Q: The target is bacterial TsaE, a tRNA threonylcarbamoyladenosine biosynthesis protein: MSVITHTPEETEAFAAQAAKQLSPGDLIACRGGMGAGKTAFARGLAKGLGLKDRVSSPTFSLVHEYTQGPLPLYHFDMYRIDGFEELYSTGFFDYLEQDGVLLVEWSENIADALPENAIILEILSIDETTREIHLEGGPF

The starting nanobody, numbered sequentially, is: EVQLVESGGGLVQAGGSLRLSCVASGIDLVIRPMAWYRQPPGNERDWVATIGRKSERYADSVKGRFTVSRDNAKNTLYLQMNSLEPEDTATYYCWDIKERIWGQGTLVTVSS

The two are predicted to dock like this:
Amino acid sequence: MSVITHTPEETEAFAAQAAKQLSPGDLIACRGGMGAGKTAFARGLAKGLGLKDRVSSPTFSLVHEYTQGPLPLYHFDMYRIDGFEELYSTGFFDYLEQDGVLLVEWSENIADALPENAIILEILSIDETTREIHLEGGPF
Amino acid sequence: EVQLVESGGGLVQAGGSLRLSCVASGIDLVIRPMAWYRQPPGNERDWVATIGRKSERYADSVKGRFTVSRDNAKNTLYLQMNSLEPEDTATYYCWDIKERIWGQGTLVTVSS
């Protein structure tokens, strides 16, 4: 599916609705980074998953955890990942087993490790506040 | 038809303990992610605890006092509540994360 949003609030609302269709174990593979839409989309996902976390979790470098709700969100930035050893050291495979939702930026850097049922996300900047969001696979 | 029926609520003194039960029918709880919620009077439902395939997670407000567990033979989810405080007064619900189905709720009242 595809949508155009004109404000960060619209991006957040779209992500919150999308999150209501997600199940334990789902992984959202974002091509590249999410750019300026990153915070709004992640905040929307957390809200739609029923998470009441403050929008950060005390984790190092490559993962942010939102765990104060029924279905946790684990947000990875794979921009600097090169090879299996680095991926393994992030704990990625342990998070896959924890019945949460994973959101993975720069997912192409770990393409071989992605589950076959990964949901594909792209967020394209059209202008300062306008985004074109593509979401395909799973319930979409 | 999936049904969830909570029980075990009641009136309890502050500092006391209570164990809630949630009996499931129409689904098998063995490795199924399940949650407990509570709704304080006049407020929204708040997440309390989740039991997943490999782990249990708790809201910060109940961590160390509440324990979630399940009995596979009885297809029953439990919430053990210790060191109860008046702020724990609420209607408690079990929640099937996958099917997004609520039970009817059971009332817990904690008096000082």

A: All structures and binding effects here are computed, not measured.

Q: Binder I97, in CDR3, rests against target P24 and P70. What does I97V do?

A: It is predicted to be beneficial and becomes the incumbent, the design that further changes build on. V97 meets target L71 instead, while binder W95 gains contact with P70. The shorter side chain may let this nonpolar patch settle closer.

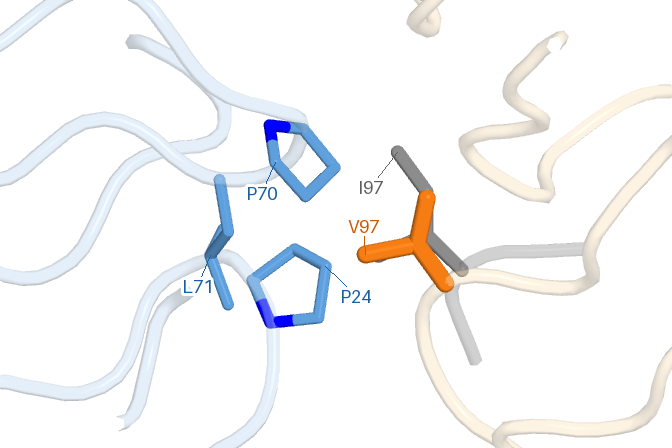
I97V, with the old side chain gray, the new one orange, and target P24, P70 and L71 blue. Throughout, dashed lines are the polar contacts of just the one model drawn; the text follows the consensus of the predictions, so the two can differ.

Q: Binder P33, in CDR1, touches target P24 and D99. What about P33V?

A: It is predicted to be neutral, so proline stays. Valine, similarly small and nonpolar, keeps the same partners.

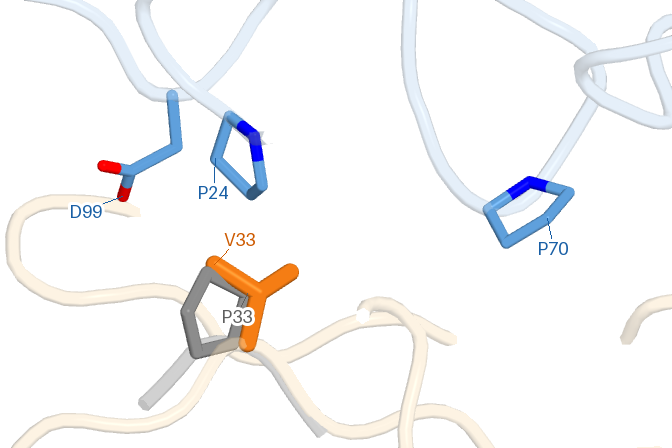
P33V beside target P24, P70 and D99.

Q: In CDR2, binder R53 lies against target D99, forming a salt bridge and a backbone hydrogen bond. And R53K?

A: The prediction is again neutral, and the incumbent stands. Lysine keeps the packing and backbone bond without the salt bridge, suggesting that the bridge is dispensable here.

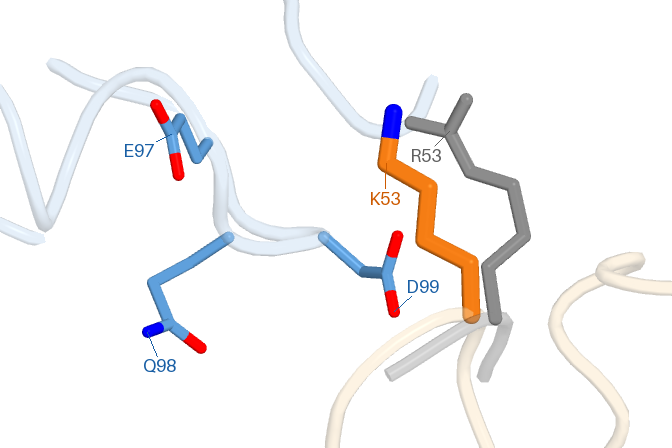
R53K near target E97, Q98 and D99.

Q: Binder T50, in CDR2, hydrogen-bonds to the backbone of target P70. How does T50K fare?

A: The calculation strongly disfavors it and finds no reliable binding arrangement. A long, charged side chain probably cannot fit where threonine makes its short bond.

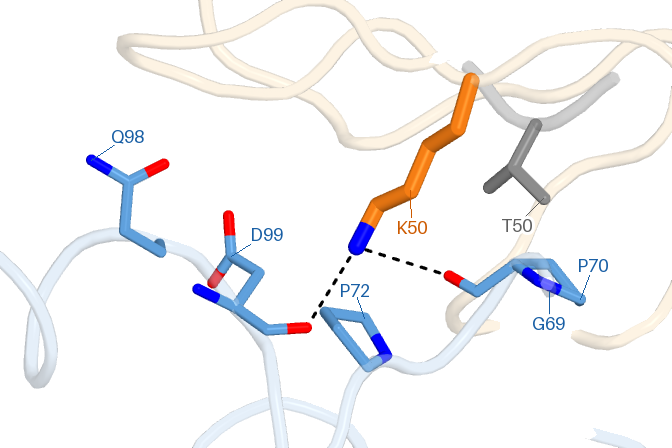
T50K with target G69, P70, P72 and D99.

Q: Binder R100, in CDR3, touches target K20 and hydrogen-bonds to the backbones of K20 and L22. What about R100Y?

A: This variant is expected to be a weaker binder. Tyrosine still touches K20, but the hydrogen bonds disappear with nothing to offset them, which may explain the drop.

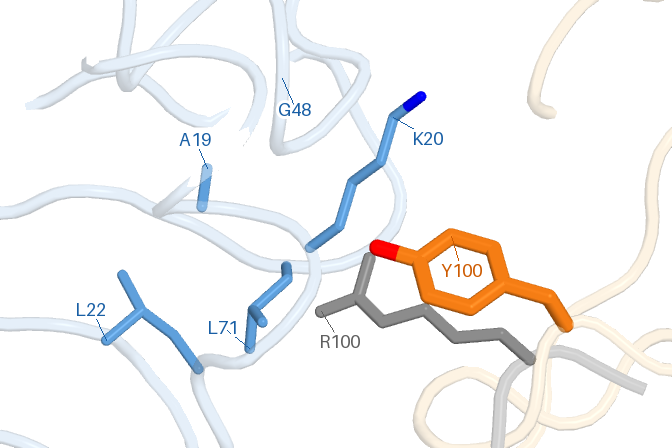
R100Y near target K20 and L22.

Q: Binder G52, in CDR2, only grazes target D99. What happens with G52I?

A: It is expected to hurt. Isoleucine packs against target P24 and D99, but binder P33 loses its D99 contact, R53 its backbone bond to D99, and K54 its salt bridge to target E97. The added bulk seems to displace its neighbours.

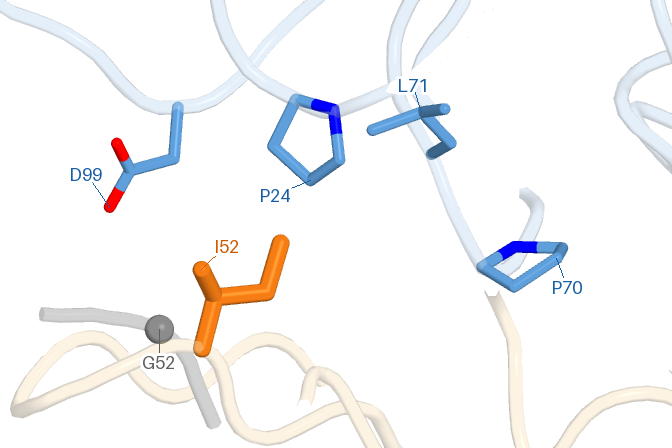
G52I with target P24, P70, L71 and D99.

Q: And T50L, replacing the binder threonine bonded to target P70?

A: By the model, it is far less likely to bind, and no dependable pose emerges. Leucine is uncharged, so lysine's charge cannot be the whole problem. Threonine's small size, its hydroxyl or both probably matter.

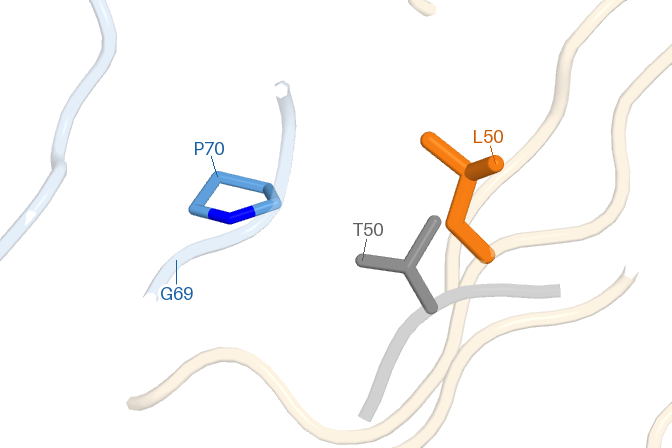
T50L beside target G69 and P70.

Q: What about S55I, R57N and R100K together? In the binder's CDR2, S55 has no lasting contact, while R57 touches target P72 and bonds to the backbones of T67, G69 and P70. Binder R100 holds target K20 and L22.

A: The calculation favors this variant, making it the incumbent. I55 packs against target P72 and Q98, and binder Y58 gains a backbone bond to target Q68. Binder N57 and K100 only brush the target, and R53 stops packing against target D99. The new contacts may outweigh the lost bonds, though no single change can be credited.

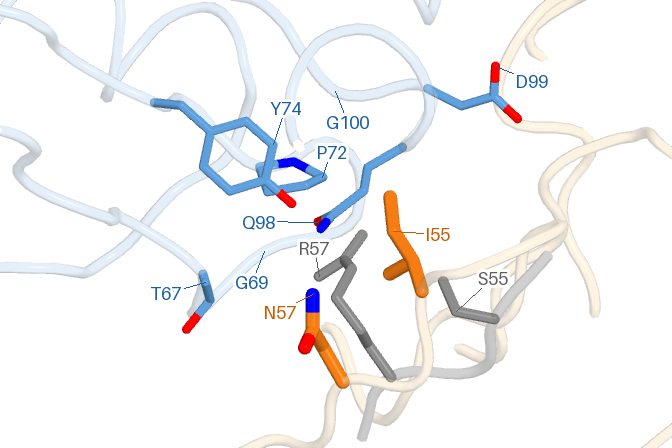
R57N and S55I with target T67, G69, P72 and Q98.

Q: Binder R53 now forms a salt bridge with target D99, and Y58, in CDR2, has that backbone bond to Q68. What do R53T and Y58Q do?

A: The pair is predicted to be deleterious. T53 hydrogen-bonds to D99 through backbone and side chain, and Q58 keeps the Q68 bond. Losing the positive charge could matter, but the two effects cannot be separated.

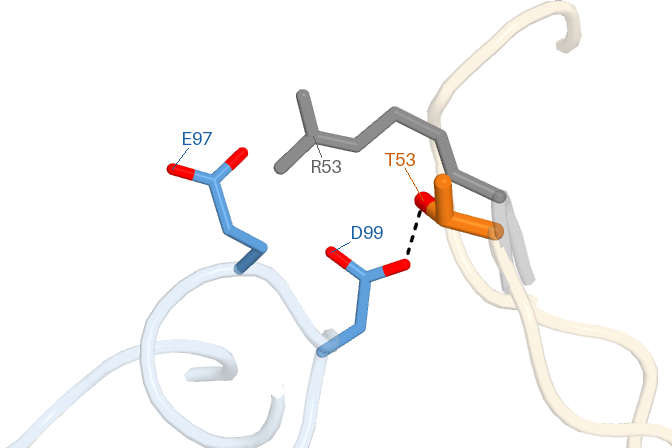
R53T near target E97 and D99.

Q: How about T50W, I55V and N57Q? Binder T50 bonds to and touches target P70, I55 covers target P72 and Q98, and N57 skims target T67 and P72.

A: A much weaker binder is expected, with no trustworthy placement on the target. Bulky tryptophan is the likeliest cause, given the other replacements of T50, although its companions may contribute.

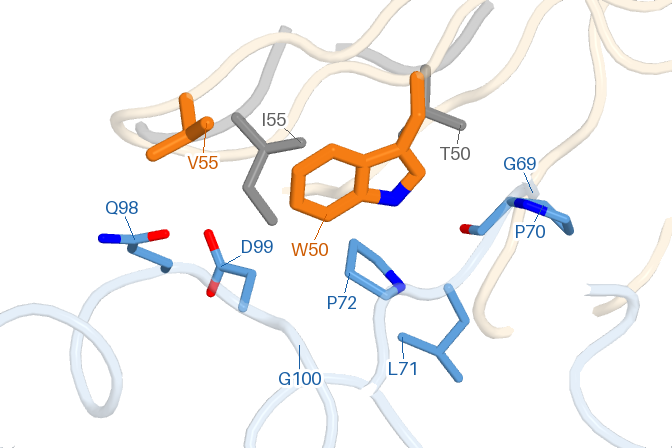
T50W and I55V with target P70, P72 and Q98.

Q: And R53S with Y58E, at the binder positions that engage target D99 and Q68?

A: They are disfavored by the calculation. S53 makes a hydrogen bond to D99 in place of the salt bridge, and E58 retains the backbone bond. Both changes make the binder more negative, which may suit a site bearing target E97 and D99 poorly.

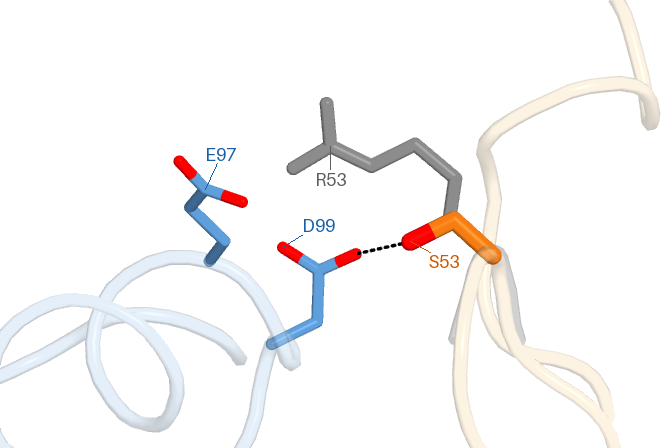
R53S near target E97 and D99.

Q: What of P33G with R53K? Binder P33 sits against target P24 and D99, and R53 pairs with the charge of D99.

A: Together they are expected to hurt badly. G33 makes no stable contact, K53 has only a backbone bond to D99, and binder K98 loses its contact with P24. Since R53K alone is neutral in an earlier design, suspicion falls on glycine, which removes packing surface and may loosen the loop.

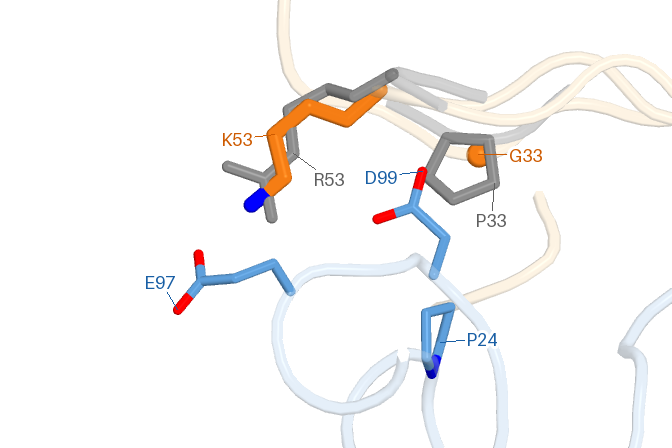
R53K and P33G with target P24, E97 and D99.

Q: What of P33L with M34I? Binder P33 has those same partners, P24 and D99, while its CDR1 neighbour M34 has no persistent target contact.

A: This variant is expected to be a stronger binder and becomes the incumbent. L33 packs against target P24 and L71, while I34 has no steady partner. Binder A35 now meets target P70, and binder N57 meets target T67. Leucine plausibly fills the nonpolar patch better, though I34 could help indirectly.

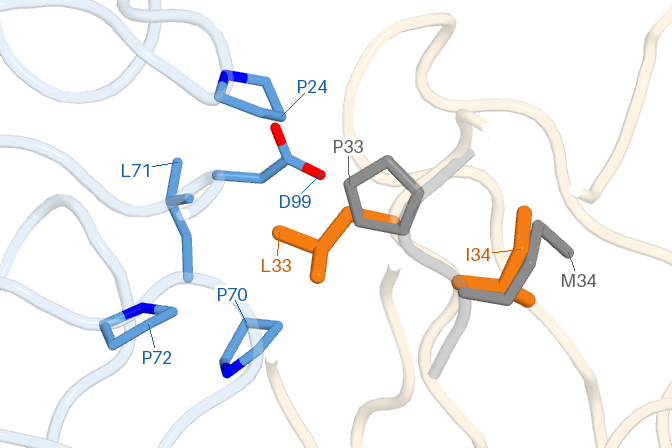
P33L and M34I with target P24, P70 and L71.

Q: Binder Y58 bonds through its backbone to target Q68. What does Y58G do?

A: Its predicted effect is neutral, so tyrosine stays. Glycine makes the same bond, suggesting that the ring adds little to the interface.

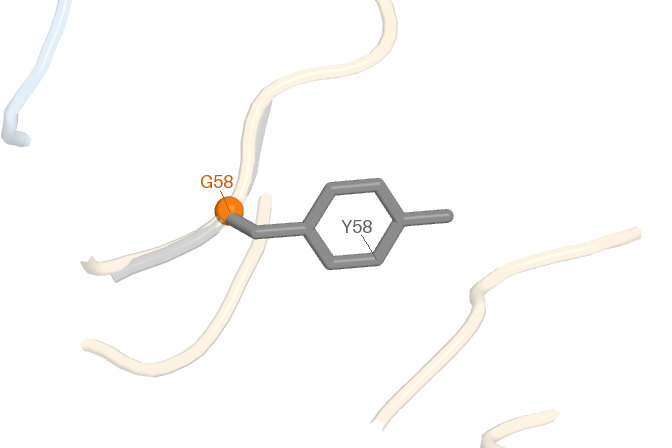
Y58G, with no target residue near enough to be drawn.

Q: And R32H, L33W and K54R? Binder R32, in CDR1, has no regular partner, and L33 touches target P24 and L71. Binder K54, in CDR2, lies along target E97 and Q98, with a salt bridge to E97.

A: The model rates this variant less likely to bind. H32 stays unengaged, W33 spreads across target P24, L71, P72, D99 and G100, and R54 bonds only to the E97 backbone. Binder D60 gains a hydrogen bond to target Q68, but binder A35, N57 and K98 lose their packing. Crowding by tryptophan or the missing salt bridge could be responsible.

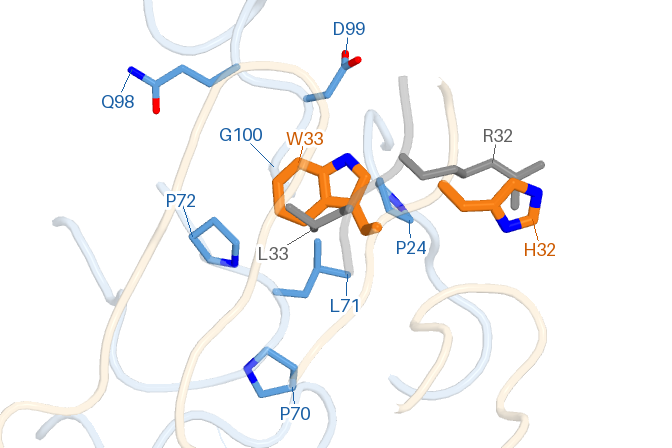
L33W and R32H with target P24, L71, P72, D99 and G100.

Q: What about L33S with T50D, where binder L33 contacts target P24 and L71, and T50 holds target P70?

A: The combination is predicted to be highly deleterious and yields no credible pose. Serine probably gives up nonpolar packing, while aspartate normally cannot donate a hydrogen bond to the backbone carbonyl of P70.

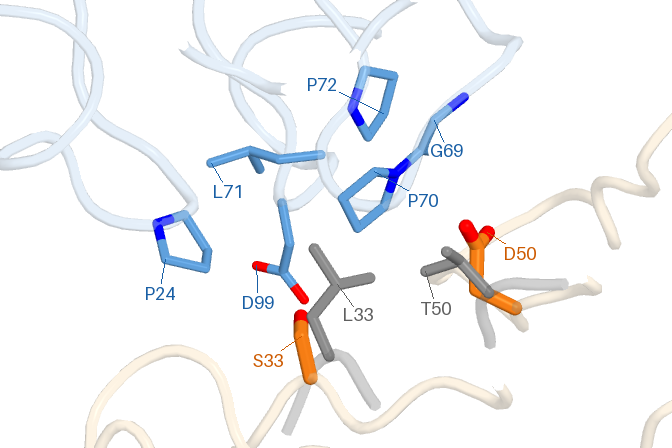
L33S and T50D laid onto the earlier design's pose, with target P24, P70 and L71.

Q: Which design comes out best overall?

A: The one carrying P33L, M34I, S55I, R57N, I97V and R100K. It is strongly favored over the start by the calculation, and its interface is confidently modelled: EVQLVESGGGLVQAGGSLRLSCVASGIDLVIRLIAWYRQPPGNERDWVATIGRKIENYADSVKGRFTVSRDNAKNTLYLQMNSLEPEDTATYYCWDVKEKIWGQGTLVTVSS

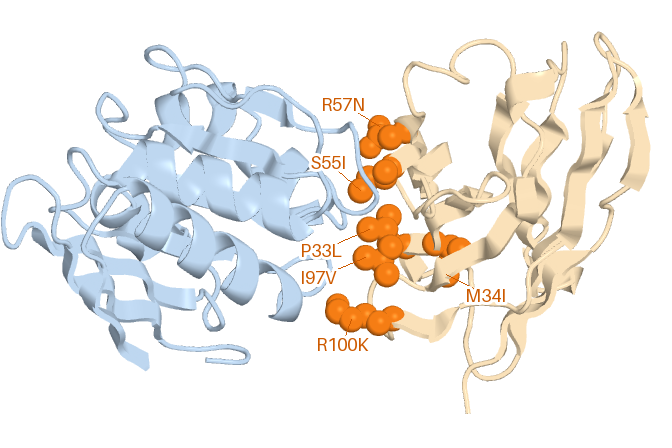
The final complex, with the target pale blue, the binder pale orange, and side chains that differ from the start as orange spheres.

Q: What does this target want from a binder?

A: The predictions favor moderately sized nonpolar side chains against the target's loop residues P24, L71 and P72, supplied here by binder L33, I55 and V97. Binder A35, Y37, W47 and W95 surround target P70, and T50 bonds to its backbone. That threonine looks the least replaceable, since no variant lacking it has a reliable pose.

Near the target's acidic E97 and D99, the favored designs keep binder positions 53 and 54 positive, with K54 forming a salt bridge to E97. Binder positions 58 and 60 hold target Q68 through their backbones, so 58 appears not to need its ring.

The predictions argue against tyrosine at binder position 100 and bulk at 52. Less certainly, because these changes come in combinations, they also disfavor added negative charge and a tiny or very large residue at 33. Extra packing at one position does not always repay what its neighbours lose.